Substitutions in a minibinder against a YfiT family bacillithiol transferase

The target is a YfiT family bacillithiol transferase from Alicyclobacillus.

Target sequence: MDKLRYPIGKVYEIQDKVTPEQKERWIGDIAASPSKLRQAINGLSPEQLDTPYRPDGWTVRQVVHHLAEGQMVAYTRFKFALTENNPVVAIQQEDLWAGLPDYQDVPIEDALALFQLIQGRLVTLLQGLKPEDFQRAYVHPVSGTWTLENAVGLIAWHGRHHTAQITSLRERMGW

Starting binder: MTLREKYEDLERKGIGNLKALKIILEFKERGADGDSLDIMTESYLRRVENKSKEVREFLEEVLQ

This is the structural model for those sequences.
Amino acid sequence: MDKLRYPIGKVYEIQDKVTPEQKERWIGDIAASPSKLRQAINGLSPEQLDTPYRPDGWTVRQVVHHLAEGQMVAYTRFKFALTENNPVVAIQQEDLWAGLPDYQDVPIEDALALFQLIQGRLVTLLQGLKPEDFQRAYVHPVSGTWTLENAVGLIAWHGRHHTAQITSLRERMGW
Amino acid sequence: MTLREKYEDLERKGIGNLKALKIILEFKERGADGDSLDIMTESYLRRVENKSKEVREFLEEVLQ
């Protein structure tokens, strides 16, 4: 396993059952993720932000934009799953999206603000759901059915994963 | 056999969810840096009922 790309280990694994305690920890991770991300990039120069976190990988700037953009996608998937019956969601071409002009032209501060607002909005939504709502699901055309309780785990992992790519780079570079 | 040749063999035999396997192959060939490739591949590997040996081997190679 490439430790530069996966500093906290392998991707989230769908679980047959998610305990209430796991879900509460994950909601807490989601709530904390904006401040963790801000801490991870605090004090980096523009040159440091444009440094790939690994050879041929995304720059720190691209990772931050991806987190914000990815959470907009994740948030809308929750809304579809809560209001439709097993809706099929679109495949995110994240590597192609990261090459578009807004990743370079939009200030990183705007991406951080977006990430904070969308994560906060998601936490508010999750806290208002009934226990049975977390058994609702969406269908990814490739990875299959995702219950919302598993989607919470994925979102929590995703924030920790990409933040760790940045902090791992800082440790290696002595930043 | 290359990963693409393995996919083409699966396609000829009609084995697996060919649309999903093609998407995974294309992400791998592009050198996708995001996490979607591994999530799609791991989830398919773990959850898909049709876990033929050939499909499993293909997906395991994608994860390398």

All structures and binding effects described here come from computation, not experiment.

Round 1 makes I39S in binder helix 3, where the isoleucine rests against target V11 and W146. The substitution is predicted to weaken binding greatly. No reliable bound arrangement emerges, but a small, polar serine probably covers this hydrophobic patch poorly.

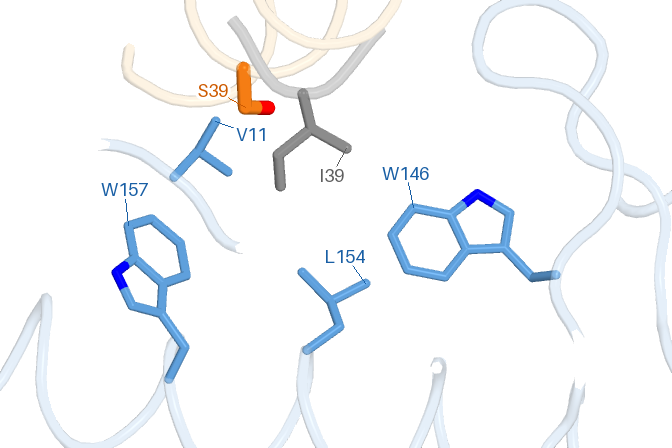
I39S beside target V11, W146, L154 and W157, with the old side chain gray, the new one orange and target residues blue. Each close-up shows one of several predicted models, with close polar atoms joined by dashes; the text counts only contacts that most of the models share.

Round 2 combines R30Y/I39V/R46W. In helix 2, binder R30 hydrogen-bonds to target Q93, forms a salt bridge with D95 and touches L96. Binder I39 covers the hydrophobic patch, while binder R46 meets target E13 and the I14 backbone. The variant is expected to be a weaker binder. Its placement is uncertain, and no single substitution can be blamed.

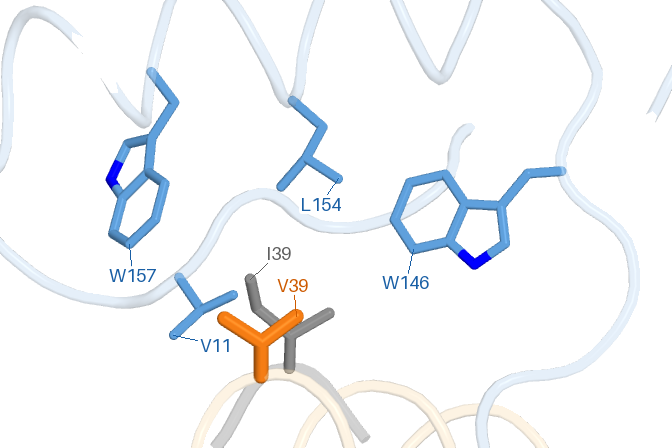
I39V beside target V11, W146, L154 and W157.

In round 3, R30L/R47M replaces the arginine paired with target D95 and a helix 3 arginine that hydrogen-bonds to the backbone of target S143 and T145. This is expected to reduce affinity sharply. Neither new side chain can form those polar bonds, although the complex is too uncertain to establish that as the cause.

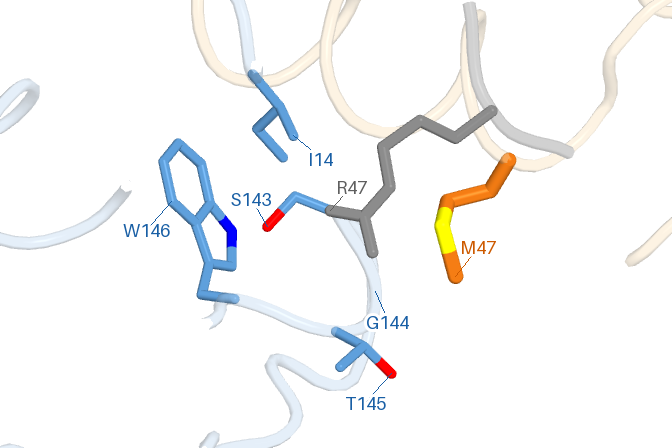
R47M, overlaid on the earlier pose, near target S143, G144 and T145.

Round 4 tries F27D/G34E/S36R. Binder F27 lies against target I91 and Q93, the backbone of binder G34 bonds to target R5, and binder S36 hydrogen-bonds to target E94. Together the changes are predicted to impair binding severely. No dependable structure results, and three new charges may be more than this closely fitted region accepts.

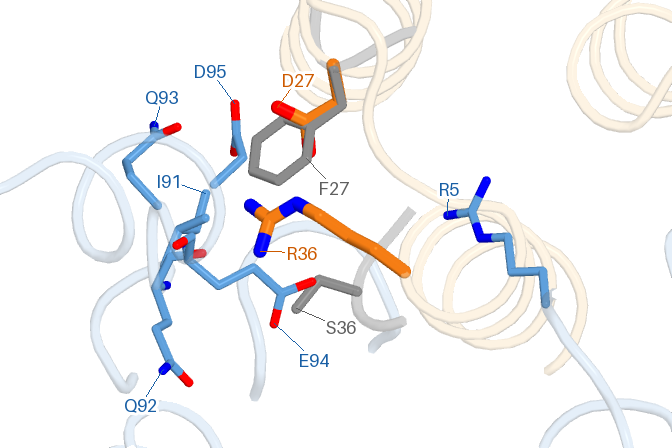
F27D and S36R, overlaid on the earlier pose, near target I91, Q93 and E94.

Round 5 introduces D38F in helix 3, where the aspartate touches and hydrogen-bonds to target Y6. Predicted affinity is essentially unchanged, and the substitution is not kept. Phenylalanine still lies against Y6, so ring contact may compensate for the missing hydrogen bond.

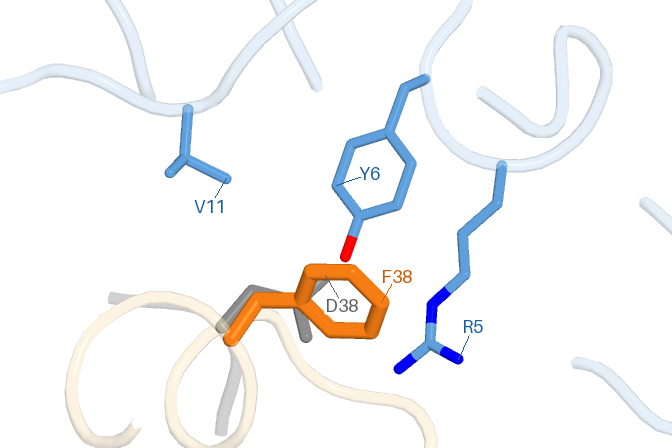
D38F beside target R5, Y6 and V11.

Round 6 places D35Y at the start of helix 3. The aspartate touches target W157 and makes a backbone hydrogen bond to target E94, despite their like charges. A much weaker binder is expected. The variant cannot be placed reliably; tyrosine may be too bulky here.

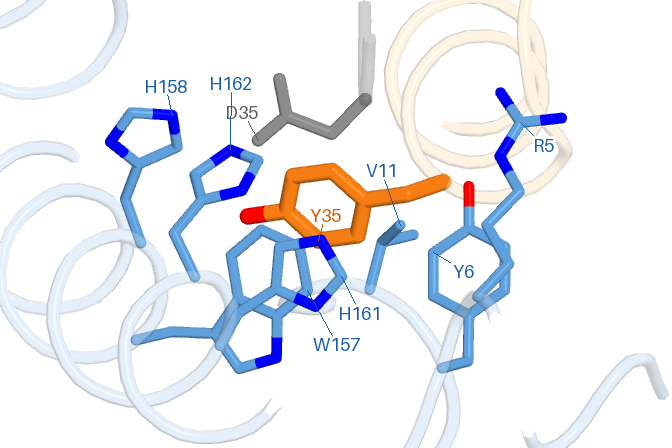
D35Y, overlaid on the earlier pose, near target W157, H158, H161 and H162.

In round 7, S43N/R56A changes a helix 3 serine touching target S143 and a helix 4 arginine with no lasting target contact. The pair is predicted to weaken binding markedly. Crowding at binder position 43 is plausible, but the bound geometry is unresolved and R56A may contribute.

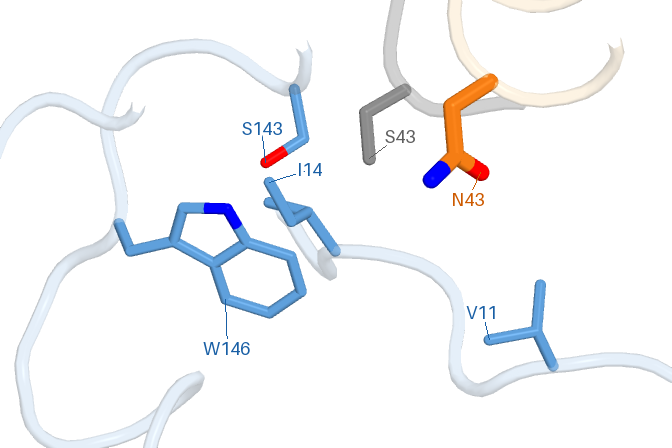
S43N beside target V11, I14, S143 and W146.

Round 8 tests R30Y/A32R. Both original residues contact target D95, and the alanine, in the loop between helices 2 and 3, also bonds through its backbone to target R5. Affinity is expected to stay about level, so the starting design remains the running best. The tyrosine retains only target L96, while the new arginine makes backbone hydrogen bonds to target R54 and D95. Binder D33 and G34 also gain backbone bonds to target D95, perhaps offsetting the lost salt bridge.

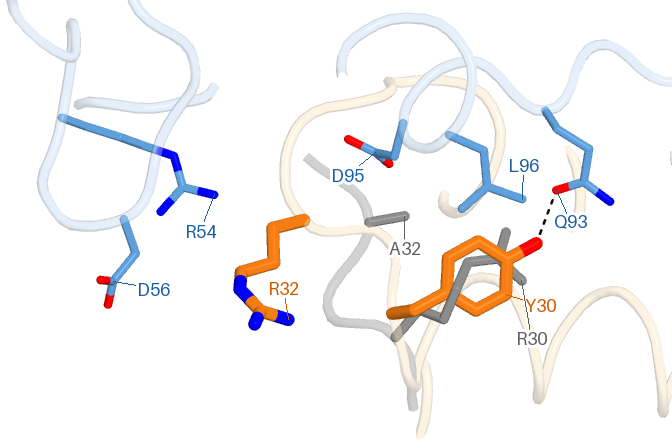
R30Y/A32R beside target R54, Q93, D95 and L96.

Round 9 changes only the serine facing target S143, with S43R. This is predicted to impair binding. No trustworthy complex is obtained, but a long, charged side chain may fit poorly here.

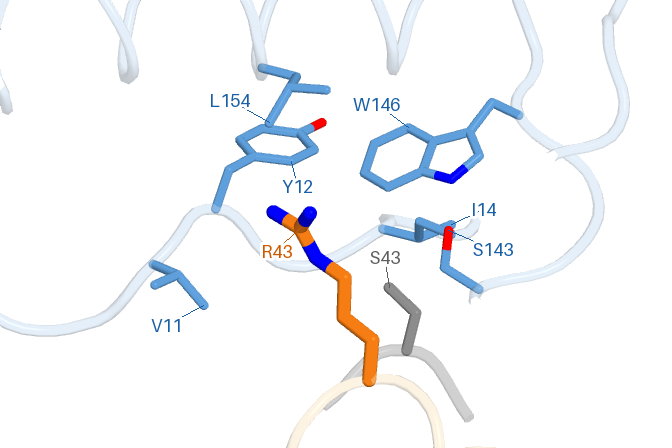
S43R beside target V11, I14, S143 and W146.

Round 10 makes G31K at a loop glycine with no persistent target contact. It is predicted to strengthen binding greatly, and the variant becomes the running best. The lysine has no regular partner either. Nearby, binder D33 gains packing against target Y53 but loses contact with target R5 and G57. These shifts do not explain so large a gain; altered loop shape or charge might.

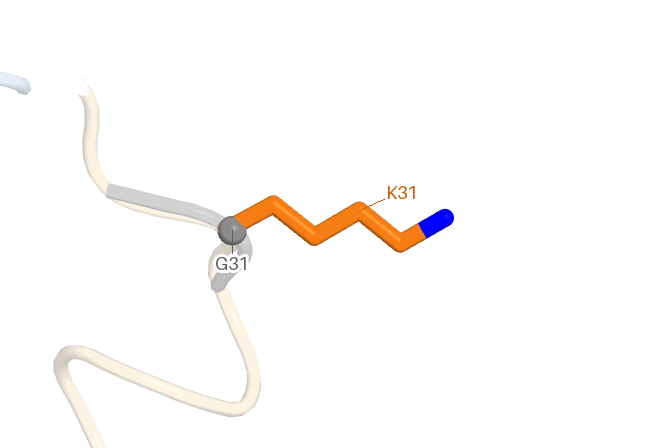
G31K, with no target residue close enough to be drawn.

Round 11 applies D33G/S43P to this running best. Binder D33 forms a salt bridge with target R54 and hydrogen-bonds to Y53 and the W58 backbone, while binder S43 touches target S143. The combination is expected to reduce affinity steeply. The binder shifts, with the glycine making only a backbone bond to target R5 and the proline meeting target V11 and E13. Both loss of the aspartate's network and a proline within the helix could be costly.

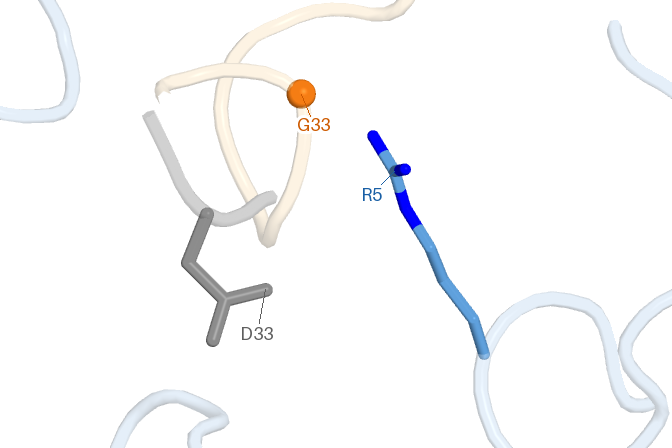
D33G near target R5, with the old binder overlaid on the new pose.

Round 12 brings Y7F/D35P. Binder Y7, in helix 1, has no stable target contact, whereas binder D35 adjoins target E94 and W157. The pair is predicted to improve binding and is carried forward. The phenylalanine stays off the interface. Proline keeps the W157 contact and sheds both the backbone bond and the like-charge pairing with E94, while binder D38 gains a salt bridge to target R5. Relieved repulsion and proline's suitability at a helix start are plausible reasons, though D35P is not tested alone.

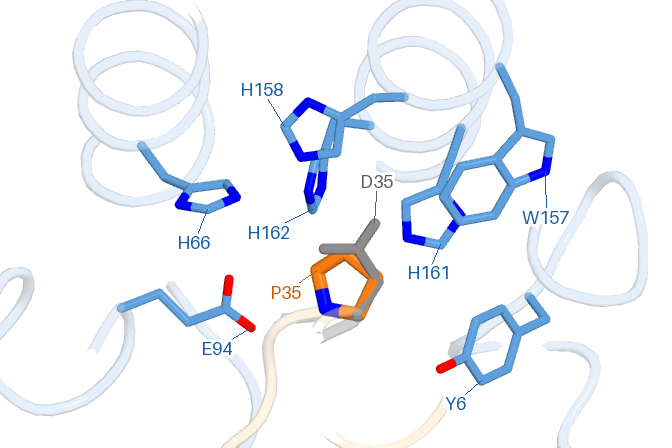
D35P beside target H66, E94, W157 and H158.

Round 13 tries R30Y by itself, replacing the arginine that engages target Q93, D95 and L96. The result is expected to be a weaker binder than the running best. Tyrosine holds only L96, and binder D33 and G34 again gain backbone bonds to target D95. The arginine's polar contacts therefore seem valuable; in round 8, A32R or the different background may have masked their loss.

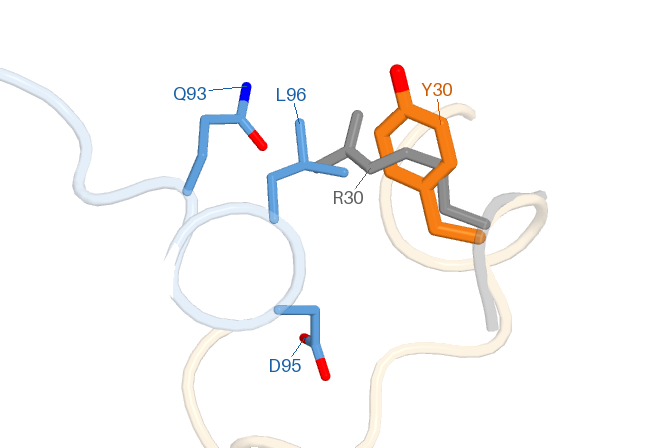
R30Y beside target Q93, D95 and L96.

In round 14, D33S/D38P replaces two binder aspartates that form salt bridges with target R54 and R5, respectively. This is predicted to weaken binding. Serine retains only target W58, and proline lies against target Y6 and V11. The vanished salt bridges are a likely cause, though their shares cannot be separated.

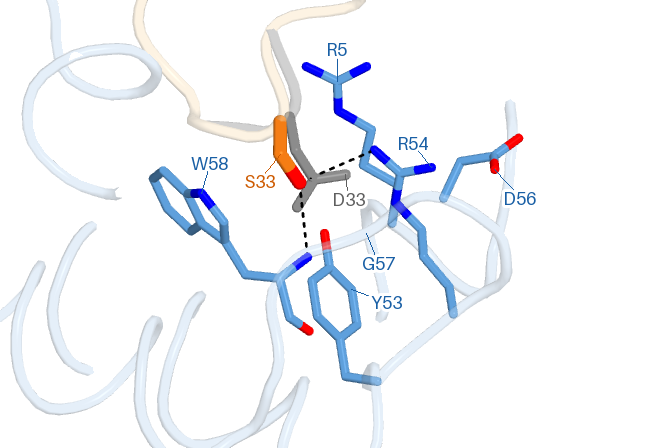
D33S beside target R5, Y53, R54 and W58.

Round 15 makes R30L/A32L, at two binder residues touching target D95. The changes are expected to reduce affinity substantially. Binder L30 touches only target L96, while binder L32 meets target D95 and makes a backbone bond to target R54. The salt bridges to target D95 and R5 disappear, and nonpolar contact apparently does not replace them.

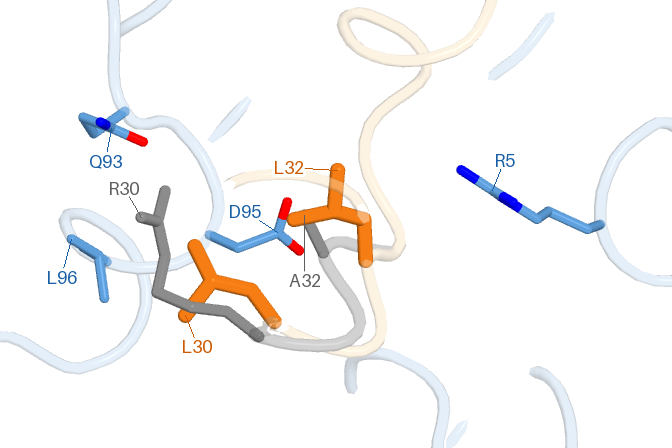
R30L/A32L beside target R5, Q93, D95 and L96.

Round 16 combines I23T/R47M/E61D. Binder I23, in helix 2, touches target I91 and V142; binder R47 now bonds to the backbone of target V142 and S143; and binder E61, in helix 4, has no consistent partner. The set is expected to enhance affinity and joins the running best. Threonine keeps the isoleucine's contacts, and methionine settles against target S143 and G144. Its flexible, nonpolar chain may suit that loop, but the credit cannot be assigned to one substitution.

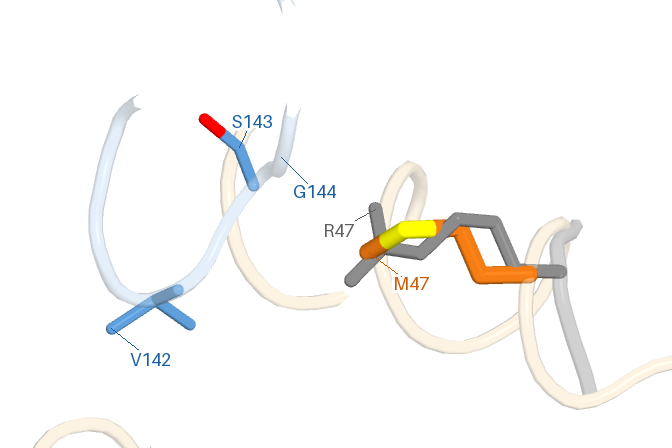
R47M beside target V142, S143 and G144.

Round 17 tests T23I/S43L, restoring isoleucine beside target I91 and V142 and replacing the serine against target S143. This is predicted to impair binding heavily. Binder position 23 keeps its partners, while leucine reaches target I14, S143 and W146, and binder M47 loses target G144. Leucine may disturb the helix's seating despite its extra contacts, although the reversion could also matter.

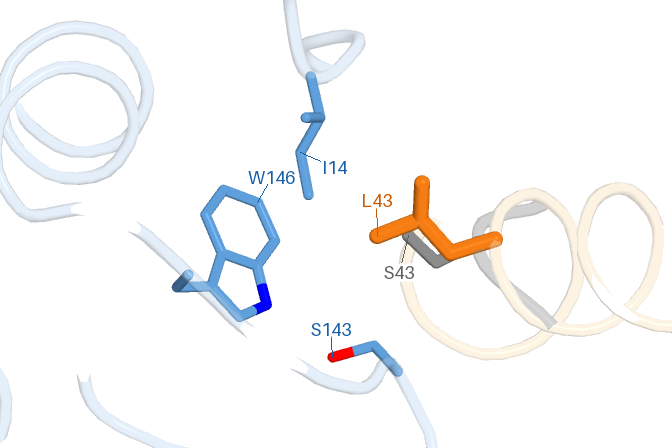
S43L beside target I14, S143 and W146.

The best design overall comes from round 16. It carries Y7F/I23T/G31K/D35P/R47M/E61D, has a confidently modelled interface and is expected to be a much stronger binder than the start.

Final binder: MTLREKFEDLERKGIGNLKALKTILEFKERKADGPSLDIMTESYLRMVENKSKEVREFLEDVLQ

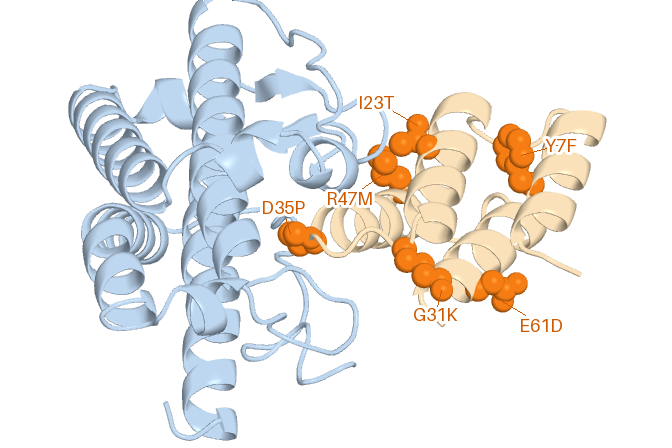
The final complex, with the target pale blue, the binder pale orange and side chains that differ from the start as orange spheres.

The predictions favor a binder that pairs charges around its loop: R30 with target D95, and D33 with target R54 and the neighboring Y53 and W58. On either side, they retain nonpolar contacts from binder F27 to target I91, binder M40 to target V142, and binder I39 to target V11 and W146, though only I39 is probed alone. They favor lysine at binder position 31, for unclear reasons, and a small serine at 43. Binder P35, T23 and M47 are supported only in combinations, and position 38 tolerates phenylalanine in the starting design. The predictions disfavor serine at binder position 39, tyrosine at 35, larger residues or proline at 43, and giving up the R30 or D33 salt bridge without compensation.